# Fitting an antibody to the strand and helix of GlcG

This site on the GlcG protein poses a mixed chemical problem. Along a strand, its adjoining loop and a neighbouring helix, oily side chains lie among amides, charged groups and exposed backbone. A binder has to cover the former without stranding the latter away from water or a hydrogen-bond partner.

Target sequence: MQTTLNLGEAEARLAIDACVHALKTRGKAGVVAVGDSHGELLALWRTDGCALPPIVIAQNKVYTAARVRGPSGDLGRAAQIDGSDVHYHGDARYVGWDGGAPVIYNGQCIGAVAVSGLSGVEDLEIAHIGITAILNSLDA

Starting antibody Fv: VH: EVQLQQSGAELVKPGASVKLSCTASGFTKPFRNMHWVKQRPEQGLEWIGRIFTLKDETKYDPKFQGKATITADTSSNTAYLQLSSLTSEDTAVYYCARLYGESYWGQGTTLTVSS VL: DIVLTQSQKFMSTSVGDRVSVTCKASQNVYFDLAWYQQKPGQSPKALIYSATFRASGVPDRFTGSGSGTDFTLTISNVQSEDLAEYFCQQDYSFPFTFGGGTKLEIK

In silico complex, binder last:
Amino acid sequence: MQTTLNLGEAEARLAIDACVHALKTRGKAGVVAVGDSHGELLALWRTDGCALPPIVIAQNKVYTAARVRGPSGDLGRAAQIDGSDVHYHGDARYVGWDGGAPVIYNGQCIGAVAVSGLSGVEDLEIAHIGITAILNSLDA
Amino acid sequence: EVQLQQSGAELVKPGASVKLSCTASGFTKPFRNMHWVKQRPEQGLEWIGRIFTLKDETKYDPKFQGKATITADTSSNTAYLQLSSLTSEDTAVYYCARLYGESYWGQGTTLTVSS
Amino acid sequence: DIVLTQSQKFMSTSVGDRVSVTCKASQNVYFDLAWYQQKPGQSPKALIYSATFRASGVPDRFTGSGSGTDFTLTISNVQSEDLAEYFCQQDYSFPFTFGGGTKLEIK
């Protein structure tokens, strides 16, 4: 029998608020997604002015990051190196783009945060702002 | 007025053991993680390990495996570092710290191992 | 183990100057890097966490930048009280590791 630690709705709200604040402060629009340790959705927020494709993409970045326990872009980079394809997972919810990362707490993945709508670098940077808000709250 | 209060300086003989303490106060929640860090002059800072109280789980730098034992008493919000089989290499200042997000450090405990 | 290298062990500067302390990680730590200040006889004090976030009570002349493997702590308008040693630390993976430190001297 194993127990797992997971993000709850309170942690998801903290991450959403931090990421959305960062988007607004930068004058940007995007979608923020937060998932549990399995990559299942806890919260989704779309700012006004964001295009439609990021809605699904942000969720898929969360799914990917939680399941591989690493940044979603690493999955795509690994596929390029190996000459393989992200779709070989047989699961359409995987994506190989940067912008999602797991919440690692004491060596465990307890959830994931992702942003979509900007460049992969900026998406990941903002997602990390949300992750930092969660981690800071757990030991404060 | 958050605070990590460490036990006082120790002077001990080689081969003995010592148990250092660190009590957290002023925080809104009991600590879930407590880290221990060793500092010697000219050697810098070395992470010893940490205890994760929610799973009663410890992790150590391999260099301290067998030397250090980290425990906690959650009822008193206190963490402990026990060092065994002391040698002159264990002479150092030992800090407890909370290292996720904003970090907080104790004042340090000086351990001197001398004949 | 992730090695953090602070290539300058000593730096000398003057009040009012701008100084940058660098830290290079041996592998990608993303944003999981902190900066500490330690004055003689004192415990380390948090300056920056998560690469860029200023800890509570830290003057805004201290800024952190970088991600991945290359990180910088910048002190603008250096003050006499900034005489200290500065360490980087990664909290990406166990064992957590520290840089060797950079001692800042004020002329």

All structures and outcomes here are computed, and none has been checked by experiment. Binder residues carry H: or L: for the heavy or light chain, while target residues have no prefix. Numbering runs sequentially along each chain. Each trial modifies the reference, meaning the best design so far.

## Around the target's I104 to G107

In trial 1, the predicted affinity of the L:D32N/L:F94Y variant rises above that of the starting design. In CDR-L3, L:F94 rests against N106. Tyrosine keeps that contact, extends it to G107 and brings a hydroxyl, forming hydrogen bonds to the side chain and backbone of N106. In CDR-L1, L:D32 grazes H128, whereas the neutral L:N32 grazes I104. H:R50 loses its bond to N106. The new bonds and the removal of a charge could each help, and both changes are carried forward.

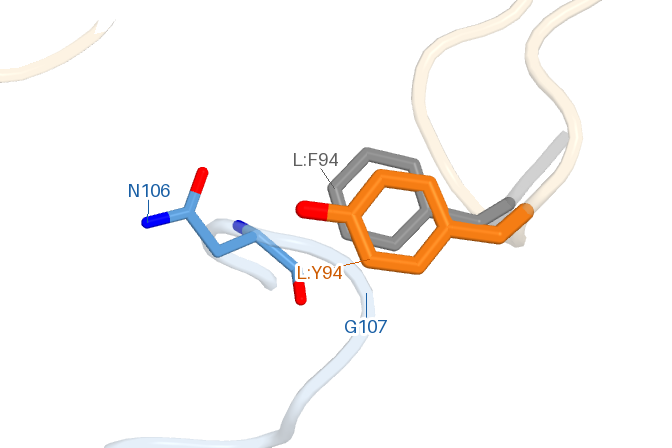
L:F94Y beside N106 and G107, with the old binder laid onto the new pose, the old side chain gray, the new one orange and target residues blue. Here and below, any dashes link polar atoms that lie close in one sampled model; the text follows the consensus of the predictions, so the two can differ.

## The helix face

In trial 2, the H:K55M/L:S50Q variant is predicted to recognise GlcG better. In CDR-L2, L:S50 hydrogen-bonds to H128 and T132. The longer glutamine gives up the T132 bond but still lies against that residue, holds H128 and reaches L135. In CDR-H2, methionine settles against T3, which lysine only brushes. Broader nonpolar contact is a plausible benefit at either position. Both changes join the reference.

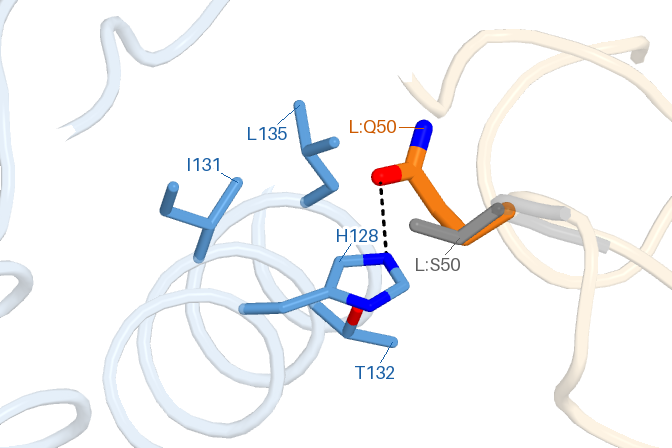
L:S50Q with target residues H128, I131, T132 and L135.

## The strand and its flanks

Trial 3 brings H:Y100V/L:Y30L, which greatly helps predicted binding. In CDR-H3, valine keeps the tyrosine's contacts with Y105 and D139 but lets go of N106. In CDR-L1, L:Y30 lies on G70 and P71, while leucine covers P71, P102 and I104, a nonpolar patch suited to its branched hydrocarbon. Nearby, L:N32 gains a hydrogen bond to the I104 backbone. The smaller side chains may let the strand sit more snugly, though their contributions cannot be separated. This variant becomes the reference.

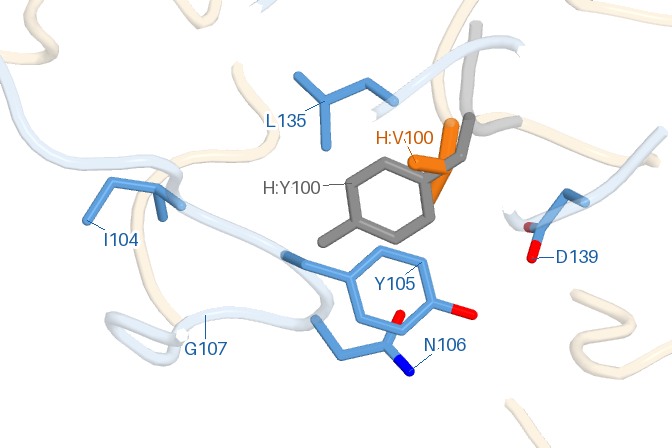
H:Y100V among target residues including Y105, N106 and D139.

Introduced in trial 4, H:F52Y/L:F31G compromises predicted affinity. Either ring at H:52, in CDR-H2, contacts L5 and Y105. In CDR-L1, however, L:F31 covers L124 and H128, and glycine leaves only a faint touch on H128. Losing that ring is the likelier cost, although the added hydroxyl may also matter. The reference stands.

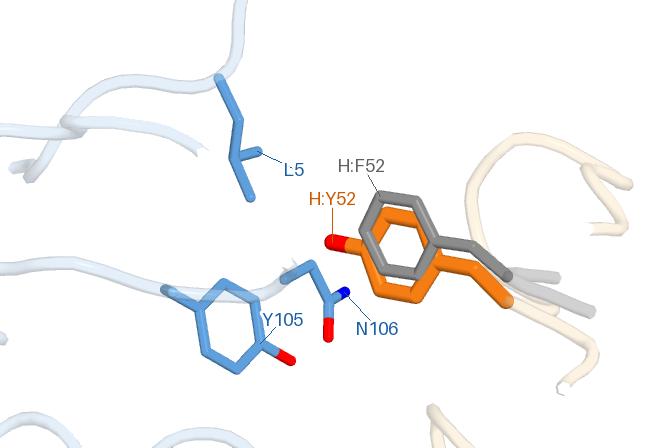
H:F52Y beside target residues L5, Y105 and N106.

## The two ends of the helix

Between the reference and trial 5's H:E102T/L:D91L variant, neither is clearly the better predicted binder. H:E102, in CDR-H3, bonds to N136 through its backbone, while threonine hardly meets it. At L:91, in CDR-L3, both aspartate and leucine stay at the margin of I104. The L:N32 bond and L:L30 contact with I104 also disappear, so neither seems indispensable. The changes are not kept.

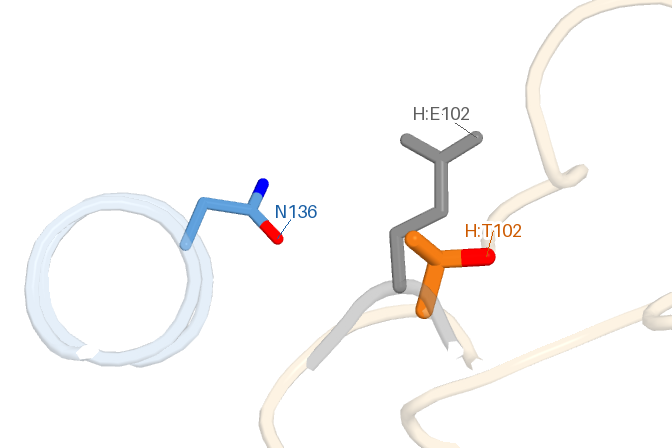
H:E102T next to target residue N136.

In trial 6, the predicted affinity of L:L30P/L:F31Y comes out behind the reference. Proline retains P71 but gives up P102 and I104, and its ring may constrain CDR-L1. Tyrosine covers L124 and H128 as phenylalanine does, though L:Q50 loses its side-chain bond to H128. Reduced cover of the nonpolar patch or a poorly accommodated hydroxyl could be responsible. Both changes are dropped.

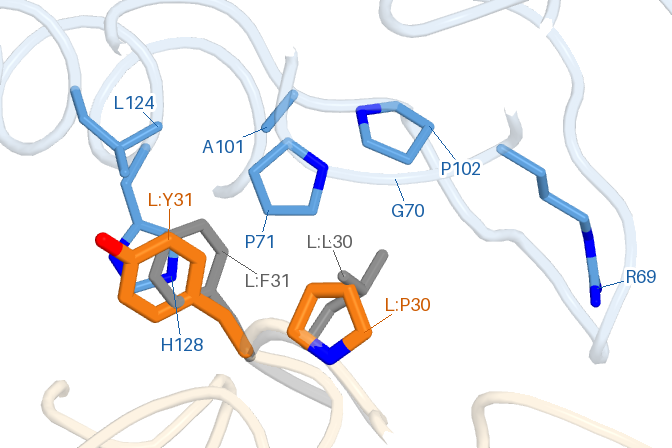
L:L30P/L:F31Y with target residues including P71, P102, L124 and H128.

## The light-chain loops over I104

In trial 7, the computed affinity of H:R98K/L:Y92R stays about level with the reference. Lysine preserves both the positive charge and the bond that H:R98, in CDR-H3, makes to the D139 backbone. In CDR-L3, arginine leans on I104 as tyrosine does, presumably through its hydrocarbon stem. The backbone bond from L:92 to R69 is lost without evident cost. The reference is retained.

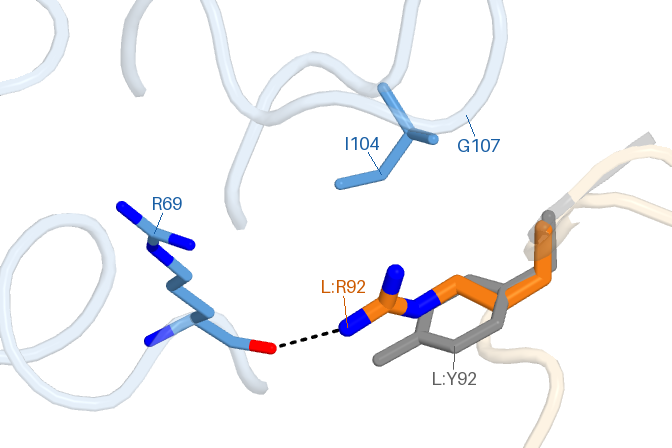
L:Y92R near target residues R69, I104 and G107.

In trial 8's L:F31Y/L:N32D variant, predicted recognition is poorer. The ring at L:31 again keeps L124 and H128. Aspartate still touches I104 but lacks asparagine's amide donor, and the bond to the target backbone goes. Since that bond also vanishes in level trials, a negative charge beside oily I104 may be the greater problem. L:F31Y, shared with trial 6, remains a suspect too. Neither change is adopted.

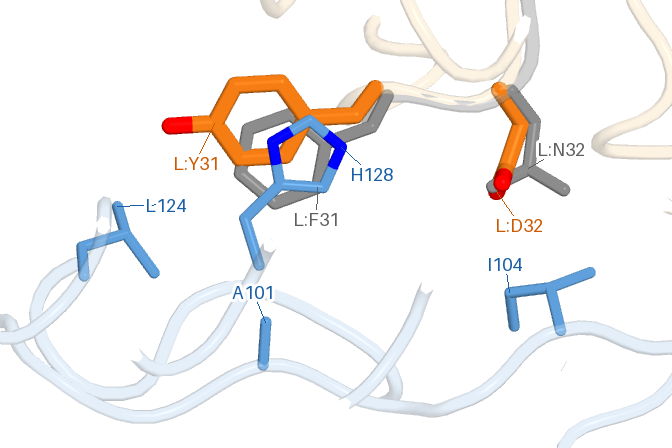
L:F31Y/L:N32D with target residues A101, I104, L124 and H128.

## The helix surface and the Y105 patch

Trial 9 tests H:F52P/L:Y49W, which hurts predicted binding. Proline makes no lasting target contact where phenylalanine covers L5 and Y105. Framework residue L:Y49 lies against T132 and N136 and hydrogen-bonds to N136; tryptophan keeps the packing without the bond. Either loss could explain the decline, and the reference stays.

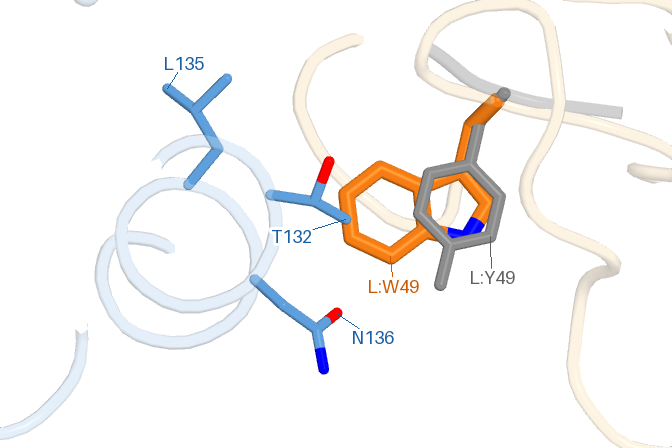
L:Y49W beside target residues T132, L135 and N136.

Introduced in trial 10, L:Q50L/L:Y92L severely compromises modelled affinity. Leucine at L:50 preserves the contacts with T132 and L135 and the backbone bond to H128, but its side chain cannot hydrogen-bond. Leucine at L:92 keeps I104 and loses R69, much as the tolerated arginine does. This points tentatively to a need for polarity beside H128, though the contacts do not explain so large a drop. The pair is discarded.

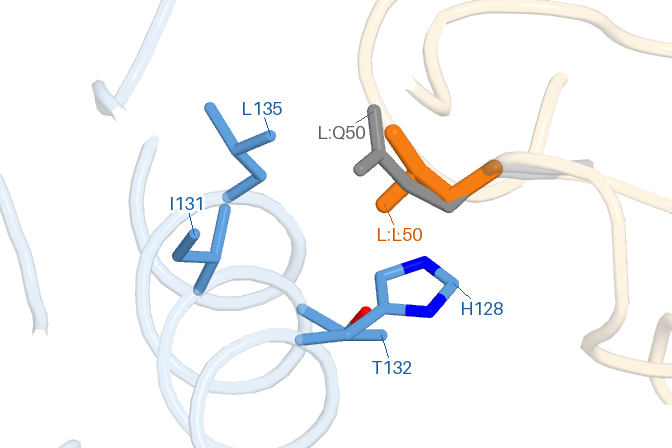
L:Q50L with target residues H128, I131, T132 and L135.

Between the reference and trial 11's H:F52H/L:Y92H variant, the better predicted binder is the reference, by far. Histidine at H:52 touches and hydrogen-bonds to Y105 but abandons L5. At L:92 it keeps I104 without the R69 bond. Elsewhere, L:L30 leaves I104, L:N32 loses its bond there, and L:Q50 loses its side-chain bond to H128. Smaller, more polar rings may suit these oily neighbours poorly. Neither is kept.

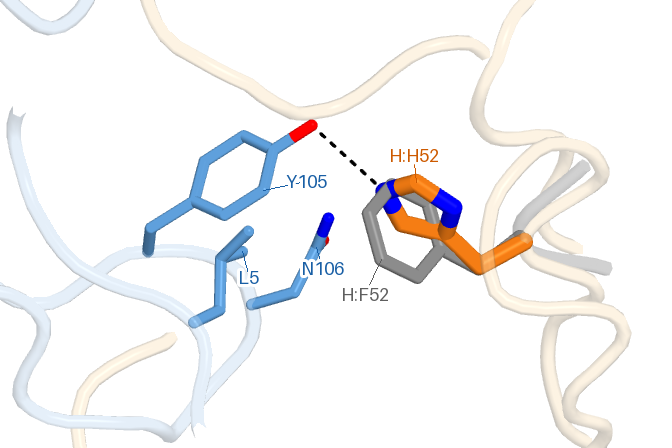
H:F52H beside target residues L5, Y105 and N106.

In trial 12, the predicted affinity of H:N33G/L:F53M comes out far behind. In CDR-H1, H:N33 hydrogen-bonds to Y105, N106 and D139, whereas glycine offers only a backbone bond to D139. In CDR-L2, L:F53 spans H128, I129 and T132, but methionine reaches just I129. L:L30 also slips off P71 and P102. New bonds from H:R32 and H:H35 to the target's tail apparently cannot compensate, and the reference holds.

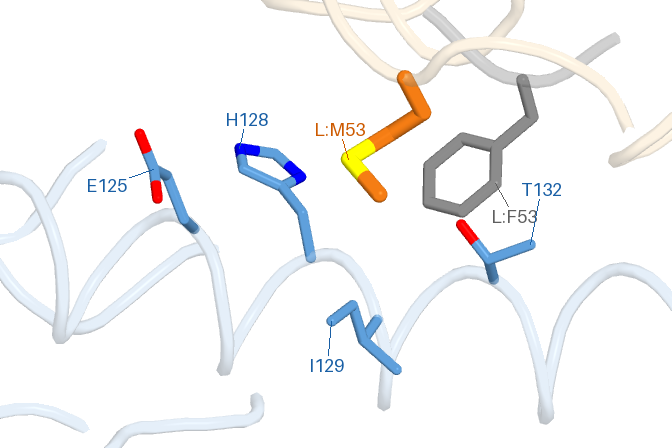
L:F53M with target residues E125, H128, I129 and T132.

## Between I104, N106 and N136

In trial 13, the expected affinity of L:D91W/L:F94Y's counterpart at those positions, L:D91W/L:Y94F, sinks below the reference. Tryptophan reaches L135, which aspartate does not, while phenylalanine stays on N106 but loses the bond to its backbone. Together with trial 1, this suggests that the L:Y94 hydroxyl is useful, although the bulky tryptophan could also disturb its neighbours. Both changes are set aside.

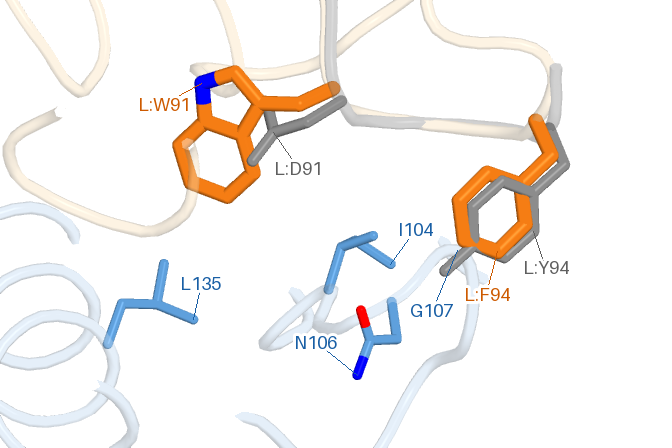
L:D91W/L:Y94F with target residues I104, N106, G107 and L135.

In trial 14's L:D91A/L:Y92N variant, predicted recognition is essentially intact. Alanine, like aspartate, only skims I104. Asparagine gives up the tyrosine's firm I104 contact and the R69 bond, so neither appears essential. The L:Q50 side-chain bond to H128 also goes, a warning against blaming trial 10 on that bond alone. The reference is unchanged.

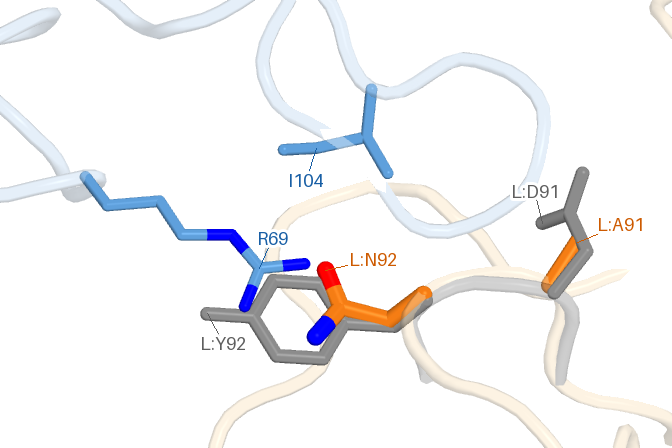
L:D91A/L:Y92N near target residues R69 and I104.

Trial 15 introduces H:E102Y/L:N32D, which badly hurts predicted binding. Tyrosine loses the backbone bond to N136, as threonine does without penalty in trial 5. Aspartate again sits against I104 without bonding to its backbone. The echo of trial 8 suggests an unfavourable charge here, with the bulk of tyrosine perhaps adding to the cost. Neither change is carried forward.

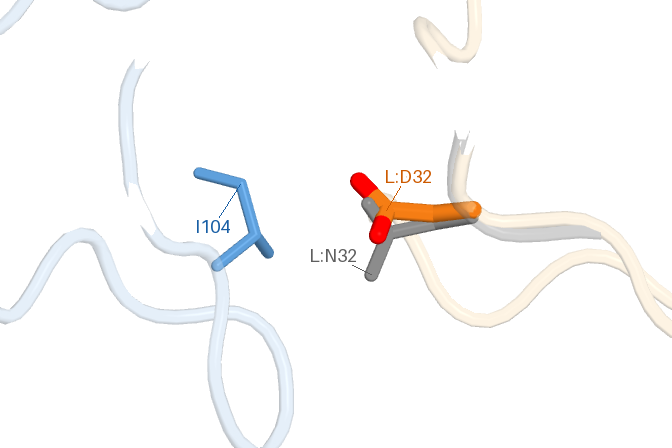
L:N32D beside target residue I104.

## The whole interface

The best design is the trial 3 variant, carrying H:K55M/H:Y100V and L:Y30L/L:D32N/L:S50Q/L:F94Y. It is predicted to bind far better than the start, with a confidently modelled interface.

Final sequence: VH: EVQLQQSGAELVKPGASVKLSCTASGFTKPFRNMHWVKQRPEQGLEWIGRIFTLMDETKYDPKFQGKATITADTSSNTAYLQLSSLTSEDTAVYYCARLVGESYWGQGTTLTVSS VL: DIVLTQSQKFMSTSVGDRVSVTCKASQNVLFNLAWYQQKPGQSPKALIYQATFRASGVPDRFTGSGSGTDFTLTISNVQSEDLAEYFCQQDYSYPFTFGGGTKLEIK

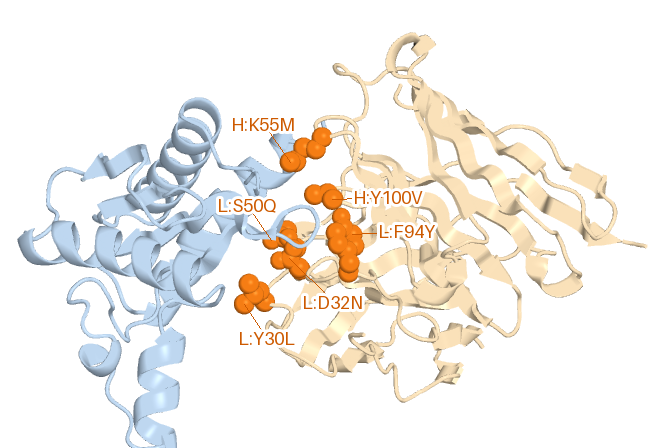
The final complex, with the target pale blue, the binder pale orange and side chains that differ from the start as orange spheres.

Because the changes come in pairs, preferences at single positions are inferences. Along the strand and adjoining loop, the predictions favour leucine at L:30 over P71, P102 and I104, a neutral amide at L:32, and tyrosine at L:94 to bond with N106. Around Y105 they favour phenylalanine at H:52, compact valine at H:100 and asparagine at H:33, with methionine at H:55 near the target's N-terminus. On the helix they favour phenylalanines at L:31 and L:53, tyrosine at L:49 and a long polar side chain such as glutamine at L:50.

There is some latitude at L:91, L:92 and H:102, though not every replacement appears in a tolerated variant, and H:98 accepts lysine or arginine. The predictions argue against a negative charge at L:32, against removing the rings that cover the helix and L5, and against stripping the polar groups that face H128, N106 and D139.